The target is a PorV/PorQ family protein from Bacteroidota.

Target sequence: MKQVFRPLLLFLVIFSTPLYAANDNFPFGGRQAGMGNSAVAVYDFWALSHNQAGLARQQYAAGGFYFENRYLTKEMGLGAAAFALPAASGVFGMSVTYFGYSQYHESKIGVAYARSFGDRLSAGVQLNYLYTFIGEGYGSAGNLAAELGMIYELIPGLQIGAHIFNPTRAKIAEFNDERIPAIFRMGFAYTFSERVLLSFETEKDLEREPVFRVGLEYGITENIYLRGGLGTNPTTNAFGFGMVLGNLRIDLATSFHHVLGYSPQASLIYEFK

Starting binder sequence: DKYKKELEKVQEIKEDVKEIKKYVRKYGKKTKSSSEKYSIFTIMKRLFQIEPILDNLEEKLKKKIQ

In silico complex, binder last:
Amino acid sequence: MKQVFRPLLLFLVIFSTPLYAANDNFPFGGRQAGMGNSAVAVYDFWALSHNQAGLARQQYAAGGFYFENRYLTKEMGLGAAAFALPAASGVFGMSVTYFGYSQYHESKIGVAYARSFGDRLSAGVQLNYLYTFIGEGYGSAGNLAAELGMIYELIPGLQIGAHIFNPTRAKIAEFNDERIPAIFRMGFAYTFSERVLLSFETEKDLEREPVFRVGLEYGITENIYLRGGLGTNPTTNAFGFGMVLGNLRIDLATSFHHVLGYSPQASLIYEFK
Amino acid sequence: DKYKKELEKVQEIKEDVKEIKKYVRKYGKKTKSSSEKYSIFTIMKRLFQIEPILDNLEEKLKKKIQ
């Protein structure tokens, strides 16, 4: 009676509430991970997965790889590769991600373009193909979704950023009238003394509680960085370390969830200078 | 003690997840509504995400009890 009654009650609760989108957000970049993913107002190569306007200041063609193991659980691995190509009028980017294992995985292919408009304003767009596979006969879902982003420098060293994922609320082809949710992010980043960056970000999915993120980056030298971050929903702590070795940038991070434990992250970027 | 109580909770949640998967599978075979099919797809996604995490957490707790 207990075993049957309890699963039945949980089943009824699940069908009385809207729960989740078909595709999750999988941000990547070791720098950003070390800052608790507080990144909406930060210029960087990895802005490809945060706010595409942040790609607009990329000076050199670059390629990179990112790896994350969520909660030290082998099935919950995220791998990403990205490439950025500066051109005369702006910067192009491309990325691919894979998250999961044989019974469940999500992939994303993104193509981005970002551009500066004068000295203070940057904007970016990205088009994504999103794919989710679920085993045991539940099939797959494939979707297109766009991203738009802006970064504006209010005063020297202070940027504000805004980003929207899926502004058109794109339909999910396999489920007729169902749509991927729109997600809004905004925040700021401030650099003190050219060595310390403080960032703040809030994220709102219309169907979820808001997320707040705070990040800090300290340049010990021009080539060595320490990072920390905090986030809500879920409550997490993040720590990071970065190192620049000529054309190569290495970023290591970990996040901590009080129940689920540590999630290590690593990334590297090679710049074709 | 403390870890044994936590292990028992994790094991209970693992069993609940297995039972929910079973009932969602049965309900999914009967439904024809697009909205209900989408809900089932997203629920199954979360259940497949949660199971490996619970398995790993159980393993960690068993090691701490030893």
């Amino acid at each position: 009676m207990k075993q049957v009654f309890r699963p039945l009650l949980l089943f009824l609760v699940i069908f009385s509430t809207p729960l989740y989108a078909a595709n999750d957000n999988f941000p990547f970049g070791g720098r950003q991970a070390g800052m608790g993913n507080s990144a909406v107002a930060v210029y960087d190569f990895w802005a490809l997965s945060h706010n595409q306007a942040g790609l607009a200041r990329q000076q050199y063609a670059a390629g990179g790889f990112y790896f994350e193991n969520r909660y030290l659980t082998k099935e919950m691995g995220l791998g990403a590769a990205a490439f950025a190509l500066p051109a005369a009028s702006g910067v192009f980017g491309m990325s691919v991600t894979y998250f999961g294992y044989s019974q469940y995985h999500e992939s994303k292919i993104g193509v981005a373009y970002a551009r500066s408009f004068g000295d203070r304003l940057s904007a970016g767009v990205q088009l994504n193909y999103l794919y989710t596979f679920i085993g045991e006969g539940y099939g797959s879902a494939g979707n297109l979704a766009a991203e738009l982003g802006m970064i504006y420098e209010l005063i020297p060293g202070l940027q504000i950023g805004a980003h929207i994922f899926n502004p058109t609320r794109a339909k999910i082809a396999e489920f007729n009238d169902e749509r991927i949710p729109a997600i809004f992010r905004m925040g700021f980043a401030y650099t003190f003394s050219e060595r310390v960056l403080l960032s703040f970000e809030t994220e709102k999915d219309l169907e979820r509680e808001p997320v707040f993120r705070v990040g800090l980056e300290y340049g010990i030298t021009e080539n060595i960085y320490l990072r920390g971050g905090l986030g809500t929903n879920p409550t997490t702590n993040a720590f990071g370390f970065g190192m620049v070795l000529g054309n190569l940038r290495i970023d290591l991070a970990t996040s901590f969830h009080h129940v689920l434990g540590y999630s290590p992250q690593a990334s590297l970027i090679y710049e074709f200078k | 003690d403390k870890y044994k109580k936590e292990l028992e909770k994790v094991q209970e949640i693992k069993e609940d997840v297995k039972e929910i998967k079973k009932y969602v599978r049965k309900y999914g075979k009967k439904t024809k509504s697009s909205s209900e099919k989408y809900s089932i797809f997203t629920i199954m996604k979360r259940l497949f995400q949660i199971e490996p995490i619970l398995d790993n957490l159980e393993e960690k707790l068993k090691k701490k009890i030893q």

All structures and binding effects described here are predicted by computation, not measured in a laboratory.

## Design 1

Q: How would the binder mutations Asp16Ala, Arg25Gln and Tyr38Glu change the interaction with the target?

A: They are predicted to weaken it, so the start remains the running best. The first two, in helix 1, remove salt bridges to target Arg6 and Glu136. In helix 2, Glu38 loses the tyrosine's contacts with target Ala22, Ile172 and Phe175 and meets only the like-charged Glu178. The binder shifts, and any of these losses could be responsible.

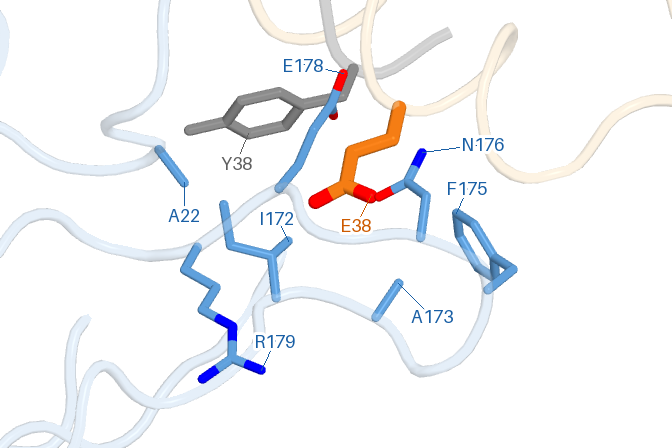
Tyr38Glu near target Ala22, Phe175 and Glu178, with the old side chain gray, the new one orange and target residues blue. Only one of the repeated predictions is pictured each time, with dashes for its possible hydrogen bonds; the description keeps to bonds found in a majority of the models.

## Design 2

Q: Do Arg25Met, Phe41Met and Thr42Gln make the binder–target association less stable?

A: No, the predicted association becomes more stable, making this the running best. Met25 gives up the salt bridge but lies against target Glu136 and Tyr138. Met41 trades target Ala22 and Phe175 for Tyr138, while Gln42 lets go of target Tyr20 and Ala21. The binder moves, and its Lys29 hydrogen-bonds to the backbone of target Glu136. Flexible methionines may suit this loop, though no mutation is isolated.

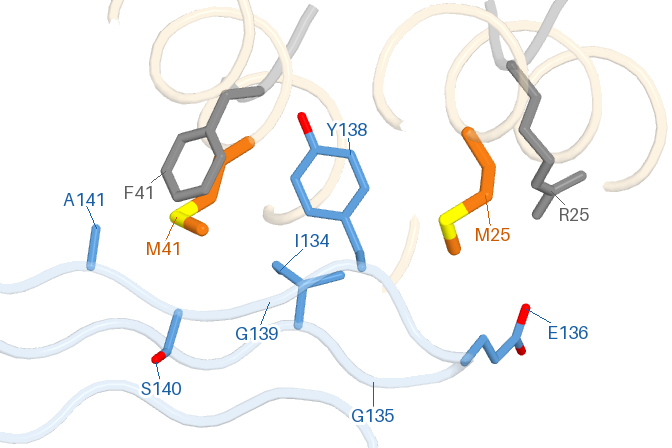
Phe41Met and Arg25Met near target Ile134, Glu136 and Tyr138.

## Design 3

Q: What do Lys18Tyr, Tyr27Ile and Met41Arg do to complex formation?

A: It is predicted to be strongly disfavoured. Binder positions 18 and 27 make no lasting contact before or after. Arg41 hydrogen-bonds to the backbone of target Tyr138 and Gly139 but loses Thr132, Ser140 and Ala141, and the shifted binder's Lys21 and Lys29 release target Glu136. A charge probably fits poorly in methionine's largely nonpolar site.

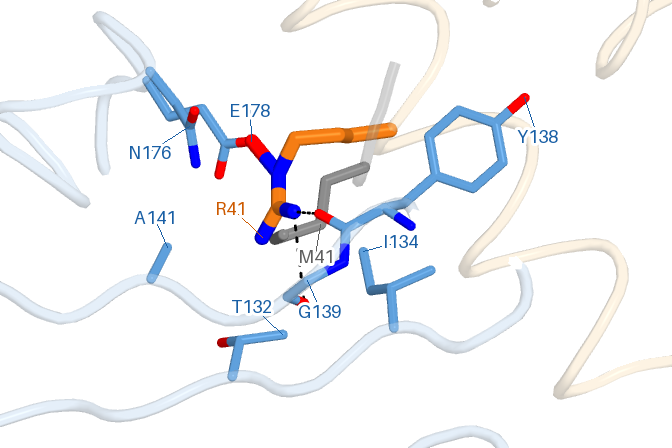
Met41Arg near target Ile134, Tyr138 and Gly139.

## Design 4

Q: Could Tyr27Arg, Lys45His and Phe48Asn boost affinity for the target?

A: No, predicted binding falls sharply, and no reliable bound arrangement emerges. In the running best, Tyr27 is off the interface, Lys45 forms a salt bridge with target Glu106, and Phe48 rests on target Gln103, Tyr104, Ile134 and Glu136. Histidine is short and mostly neutral, and asparagine cannot cover a ring's area, so either could be costly.

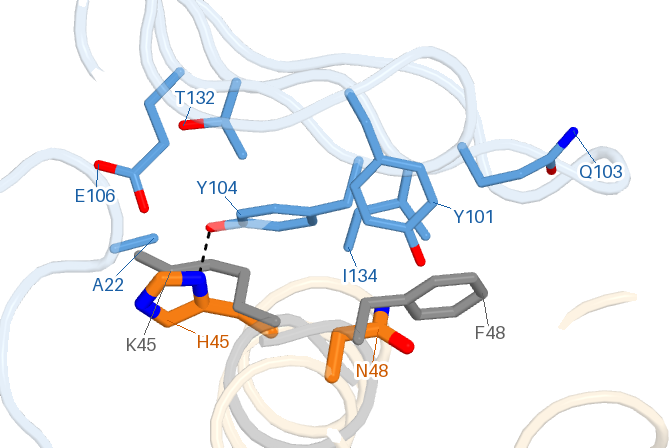
Lys45His and Phe48Asn near target Tyr104, Glu106 and Ile134.

## Design 5

Q: Can I order Ser35Glu, Arg46Pro and Gln49Asp without worrying about losing binding?

A: No, binding is expected to drop steeply, and the binder's placement becomes uncertain. Its Ser35 only grazed target Ile172, but Arg46 contacted target Leu19 and Tyr20, and Gln49 touched target Met76 and Phe99 and hydrogen-bonded to Tyr104. Proline may distort helix 2, and aspartate may be too short and charged to replace glutamine.

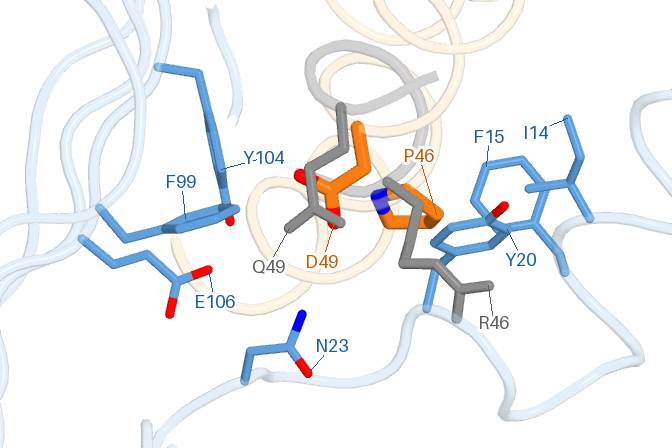
Gln49Asp and Arg46Pro near target Tyr20, Phe99 and Tyr104.

## Design 6

Q: How would Arg46Thr and Pro52Glu change the interaction?

A: They would weaken it greatly in the model, which finds no dependable way to dock the binder. Pro52 sat against target Glu75 and Tyr101, so glutamate there may be repelled and may also alter the helix's shape. Threonine, short and branched, is a poor substitute for arginine in a helix and could contribute.

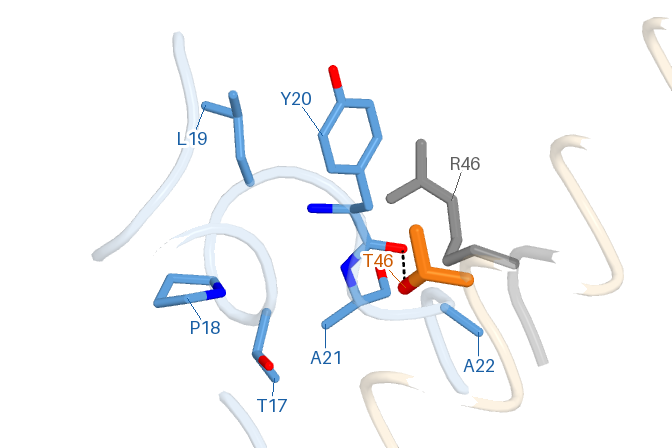
Arg46Thr near target Leu19 and Tyr20.

## Design 7

Q: Do Ile43Asn and Arg46Lys make the association less stable?

A: No, predicted stability is about the same, and the running best stands. Asn43 gains a contact with target Phe15, while Lys46 loses arginine's hold on target Leu19 and Tyr20. Either the effects cancel or these contacts matter little.

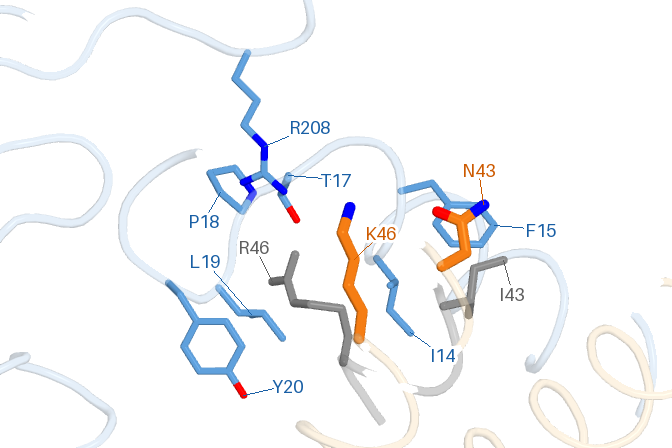
Arg46Lys and Ile43Asn near target Phe15, Leu19 and Tyr20.

## Design 8

Q: What do Lys5Glu and Met44Leu do to complex formation?

A: It is predicted to be favoured, and this becomes the running best. Binder position 5 stays clear of the target. Leu44 keeps methionine's contact with target Ile134 and adds Tyr138. Snugger nonpolar packing is the likelier explanation, although the charge reversal could help indirectly.

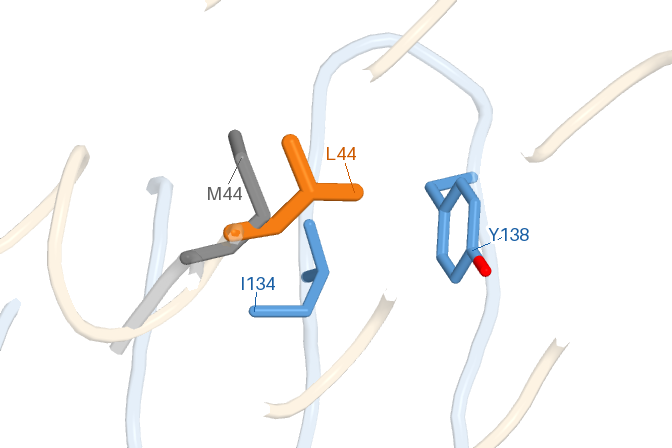
Met44Leu beside target Ile134 and Tyr138.

## Design 9

Q: Could Lys37Glu, Phe48Ile and Gln49Asn boost affinity?

A: No, modelled binding is much weaker, with no trustworthy complex. Lys37 lay against target Tyr138, and its charge is now reversed. Isoleucine lacks the flat ring that spanned target Tyr104 and Ile134, and asparagine may fall short of glutamine's hydrogen bond to Tyr104. Their separate costs are unknown.

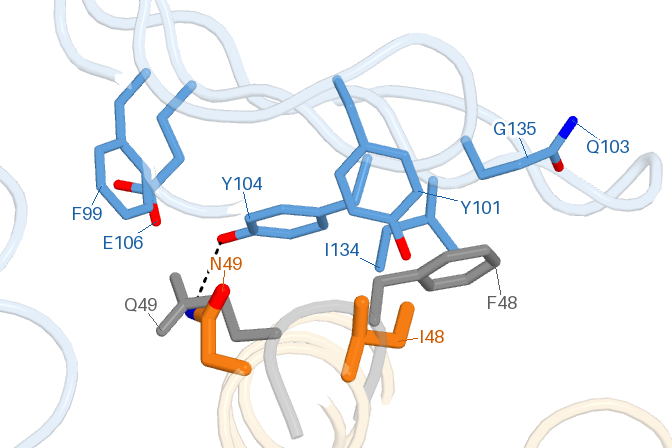
Phe48Ile and Gln49Asn near target Phe99, Tyr104 and Ile134.

## Design 10

Q: Can I order Met41Tyr, Leu44Tyr and Asn56Tyr without risking binding?

A: No, predicted binding drops heavily, and the binder finds no convincing position. Met41 and Leu44 shared target Ile134 and Tyr138, where two bulky rings may not fit. Tyr56 also replaces an asparagine that hydrogen-bonded to target Thr73 and the backbone of Tyr71.

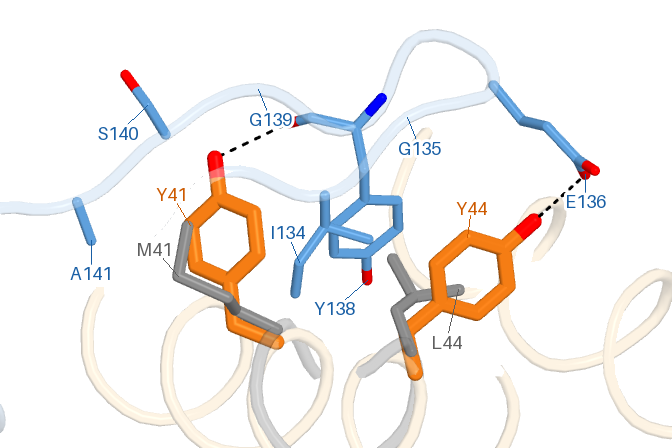
Met41Tyr and Leu44Tyr near target Ile134 and Tyr138.

## Design 11

Q: How would Lys29Trp, Met41Asn and Ile50Phe change the interaction?

A: They are predicted to weaken it markedly. Trp29 still touches target Tyr138 but loses the hydrogen bond to Glu136. Asn41 hydrogen-bonds to target Tyr138 yet leaves Thr132, Ser140 and Ala141, and Phe50 loses target Phe15 and Leu19. The binder shifts. As with Arg41, new polar contacts seem not to repay lost packing.

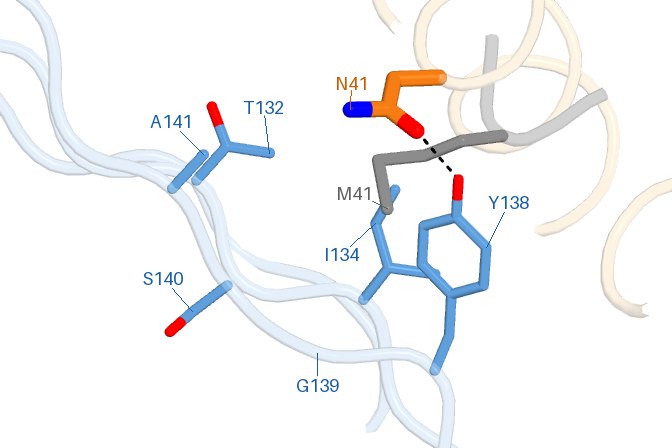
Met41Asn near target Thr132, Ile134 and Tyr138.

## Design 12

Q: Do Ile40Gln and Phe48Tyr make the association less stable?

A: Yes, the computed association is less stable. Gln40 swaps nonpolar packing on target Tyr138 for a hydrogen bond, and binder Lys29 also slips off that ring. Tyr48 adds packing on target Tyr101 and a hydrogen bond to Glu136. Since position 48 gains contacts, suspicion falls on Gln40.

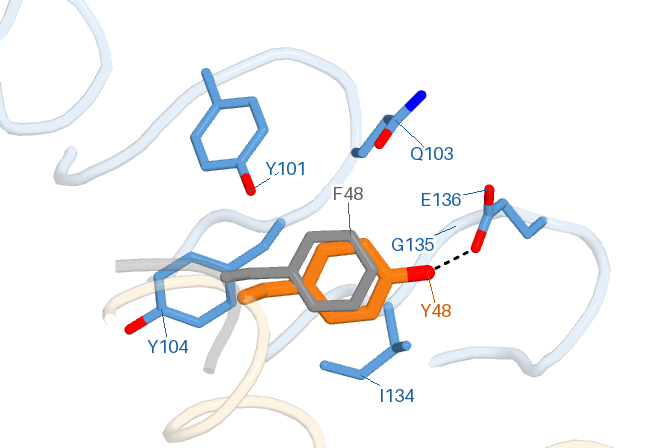
Phe48Tyr near target Tyr101, Tyr104 and Glu136.

## Design 13

Q: What do Ile40Lys and Arg46Lys do to complex formation?

A: They are predicted to leave it roughly unaffected, so neither is kept. Lys40 only brushes target Tyr138, while Lys46 no longer sits near the like-charged target Arg208 as arginine did. Relieved repulsion might offset lost packing, or position 40 may simply tolerate lysine's long hydrocarbon stem.

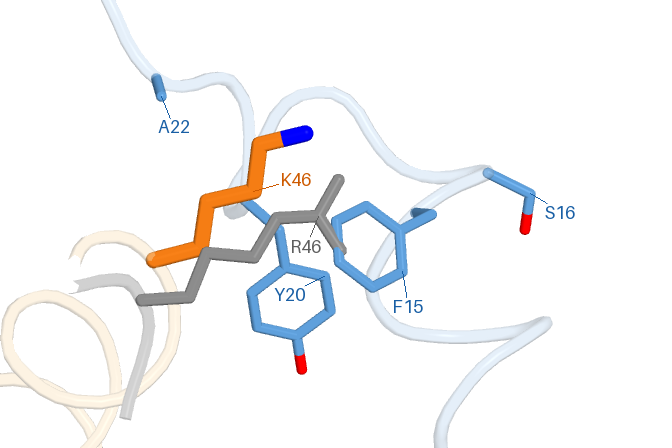
Arg46Lys near target Phe15 and Tyr20.

## Design 14

Q: Could Phe48Tyr and Leu57Arg boost affinity?

A: Yes, predicted binding improves, and both join the running best. Tyr48 again packs against target Tyr101 and hydrogen-bonds to Glu136, this time with binder Ile40 intact. Binder Asn56 moves its hydrogen bond from the backbone of target Tyr71 to that of Leu72. Position 57 has no stable contact either way, so tyrosine is the plausible, though unproven, source of the gain.

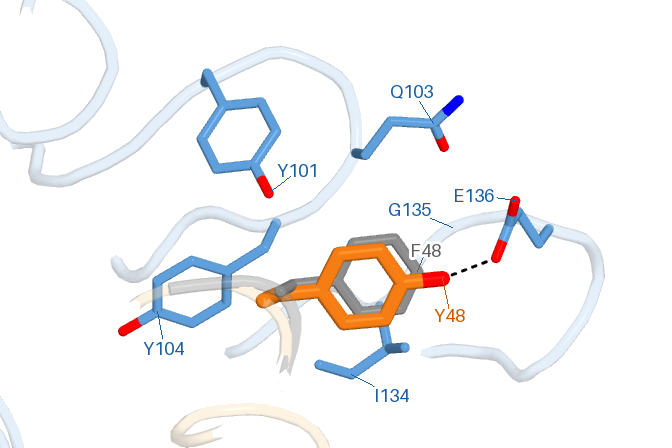
Phe48Tyr among target Tyr101, Gln103, Ile134 and Glu136.

## Design 15

Q: Can I order Met25Arg, Tyr27Ile and Ile40Val and expect to keep binding?

A: No, binding is predicted to drop. Arg25 restores the salt bridge to target Glu136, the smaller Val40 still touches target Tyr138, and position 27 remains off the interface. However, binder Lys29 loses its hydrogen bond to target Glu136, and binder Lys37 its packing on Tyr138. Those losses may outweigh the salt bridge.

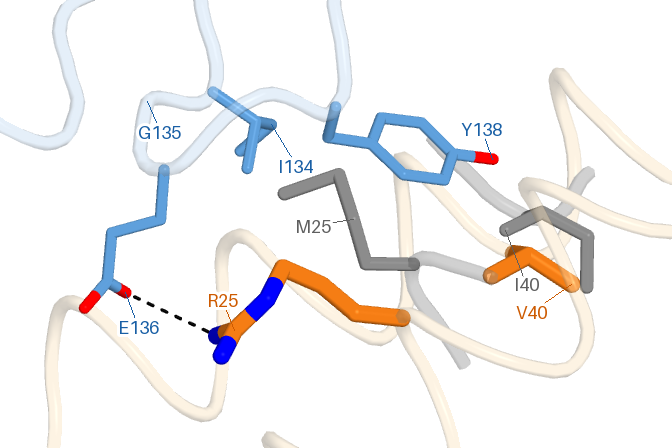
Met25Arg and Ile40Val near target Glu136 and Tyr138.

## Design 16

Q: How would Met25Lys, Tyr48Phe and Ile53Leu change the interaction?

A: They would weaken it greatly, by prediction. Lys25 forms a salt bridge and a hydrogen bond with target Glu136, but binder Lys29 and Lys37 lose contacts as they did alongside Arg25. Phe48 gives up the hydrogen bond to target Glu136 and packing on Tyr101. Leu53 keeps target Tyr71 and adds Thr73. These contacts do not fully explain so large a drop.

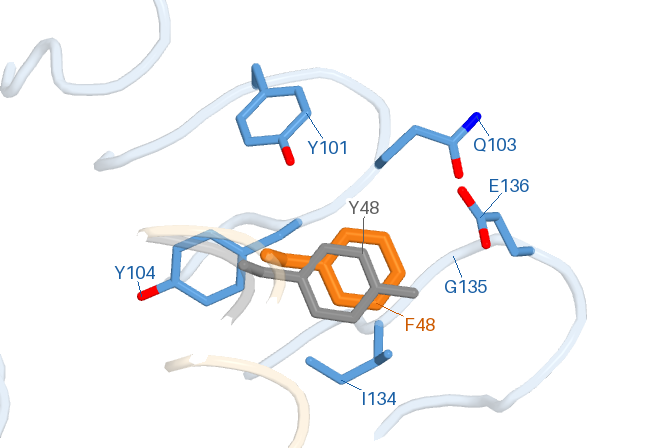
Tyr48Phe near target Tyr101, Tyr104 and Glu136.

## What this target wants

Design 14 is the overall best, with a confidently modelled interface and far better predicted binding than the start. It carries Lys5Glu, Arg25Met, Phe41Met, Thr42Gln, Met44Leu, Phe48Tyr and Leu57Arg.

Final binder sequence: DKYKEELEKVQEIKEDVKEIKKYVMKYGKKTKSSSEKYSIMQILKRLYQIEPILDNREEKLKKKIQ

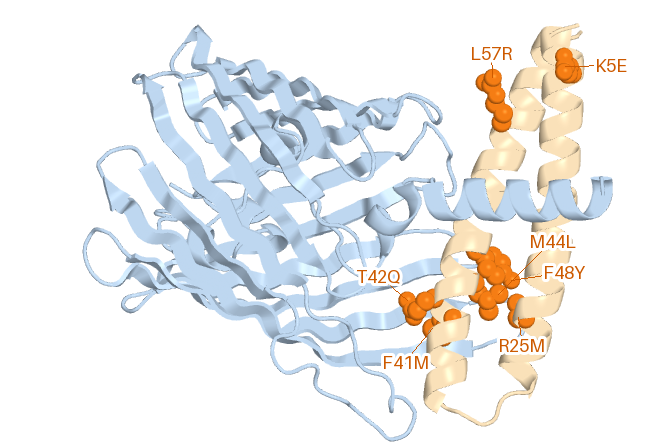
The final complex, with the target pale blue, the binder pale orange and the changed side chains as orange spheres.

The predictions favour nonpolar, nonaromatic side chains around target Ile134 and Tyr138: binder Met25, Ile40, Met41 and Leu44, flanked by Lys29 and Lys37. Further along helix 2, they favour Lys45 pairing with target Glu106, Tyr48 spanning target Tyr101 to Glu136, and Gln49 reaching target Tyr104. Pro52 against target Tyr101 and Asn56 at the backbone of target Leu72 also seem worth keeping. Position 46 accepts arginine or lysine.

Because mutations came in groups, the cautions are inferences. The predictions argue against polar residues at binder position 41, paired aromatics at 41 and 44, losing the ring at 48, shortening 49, proline at 46 and glutamate at 52. They also discourage giving up Met25 for a salt bridge: around target Tyr138, close packing appears to count for more than added polar bonds.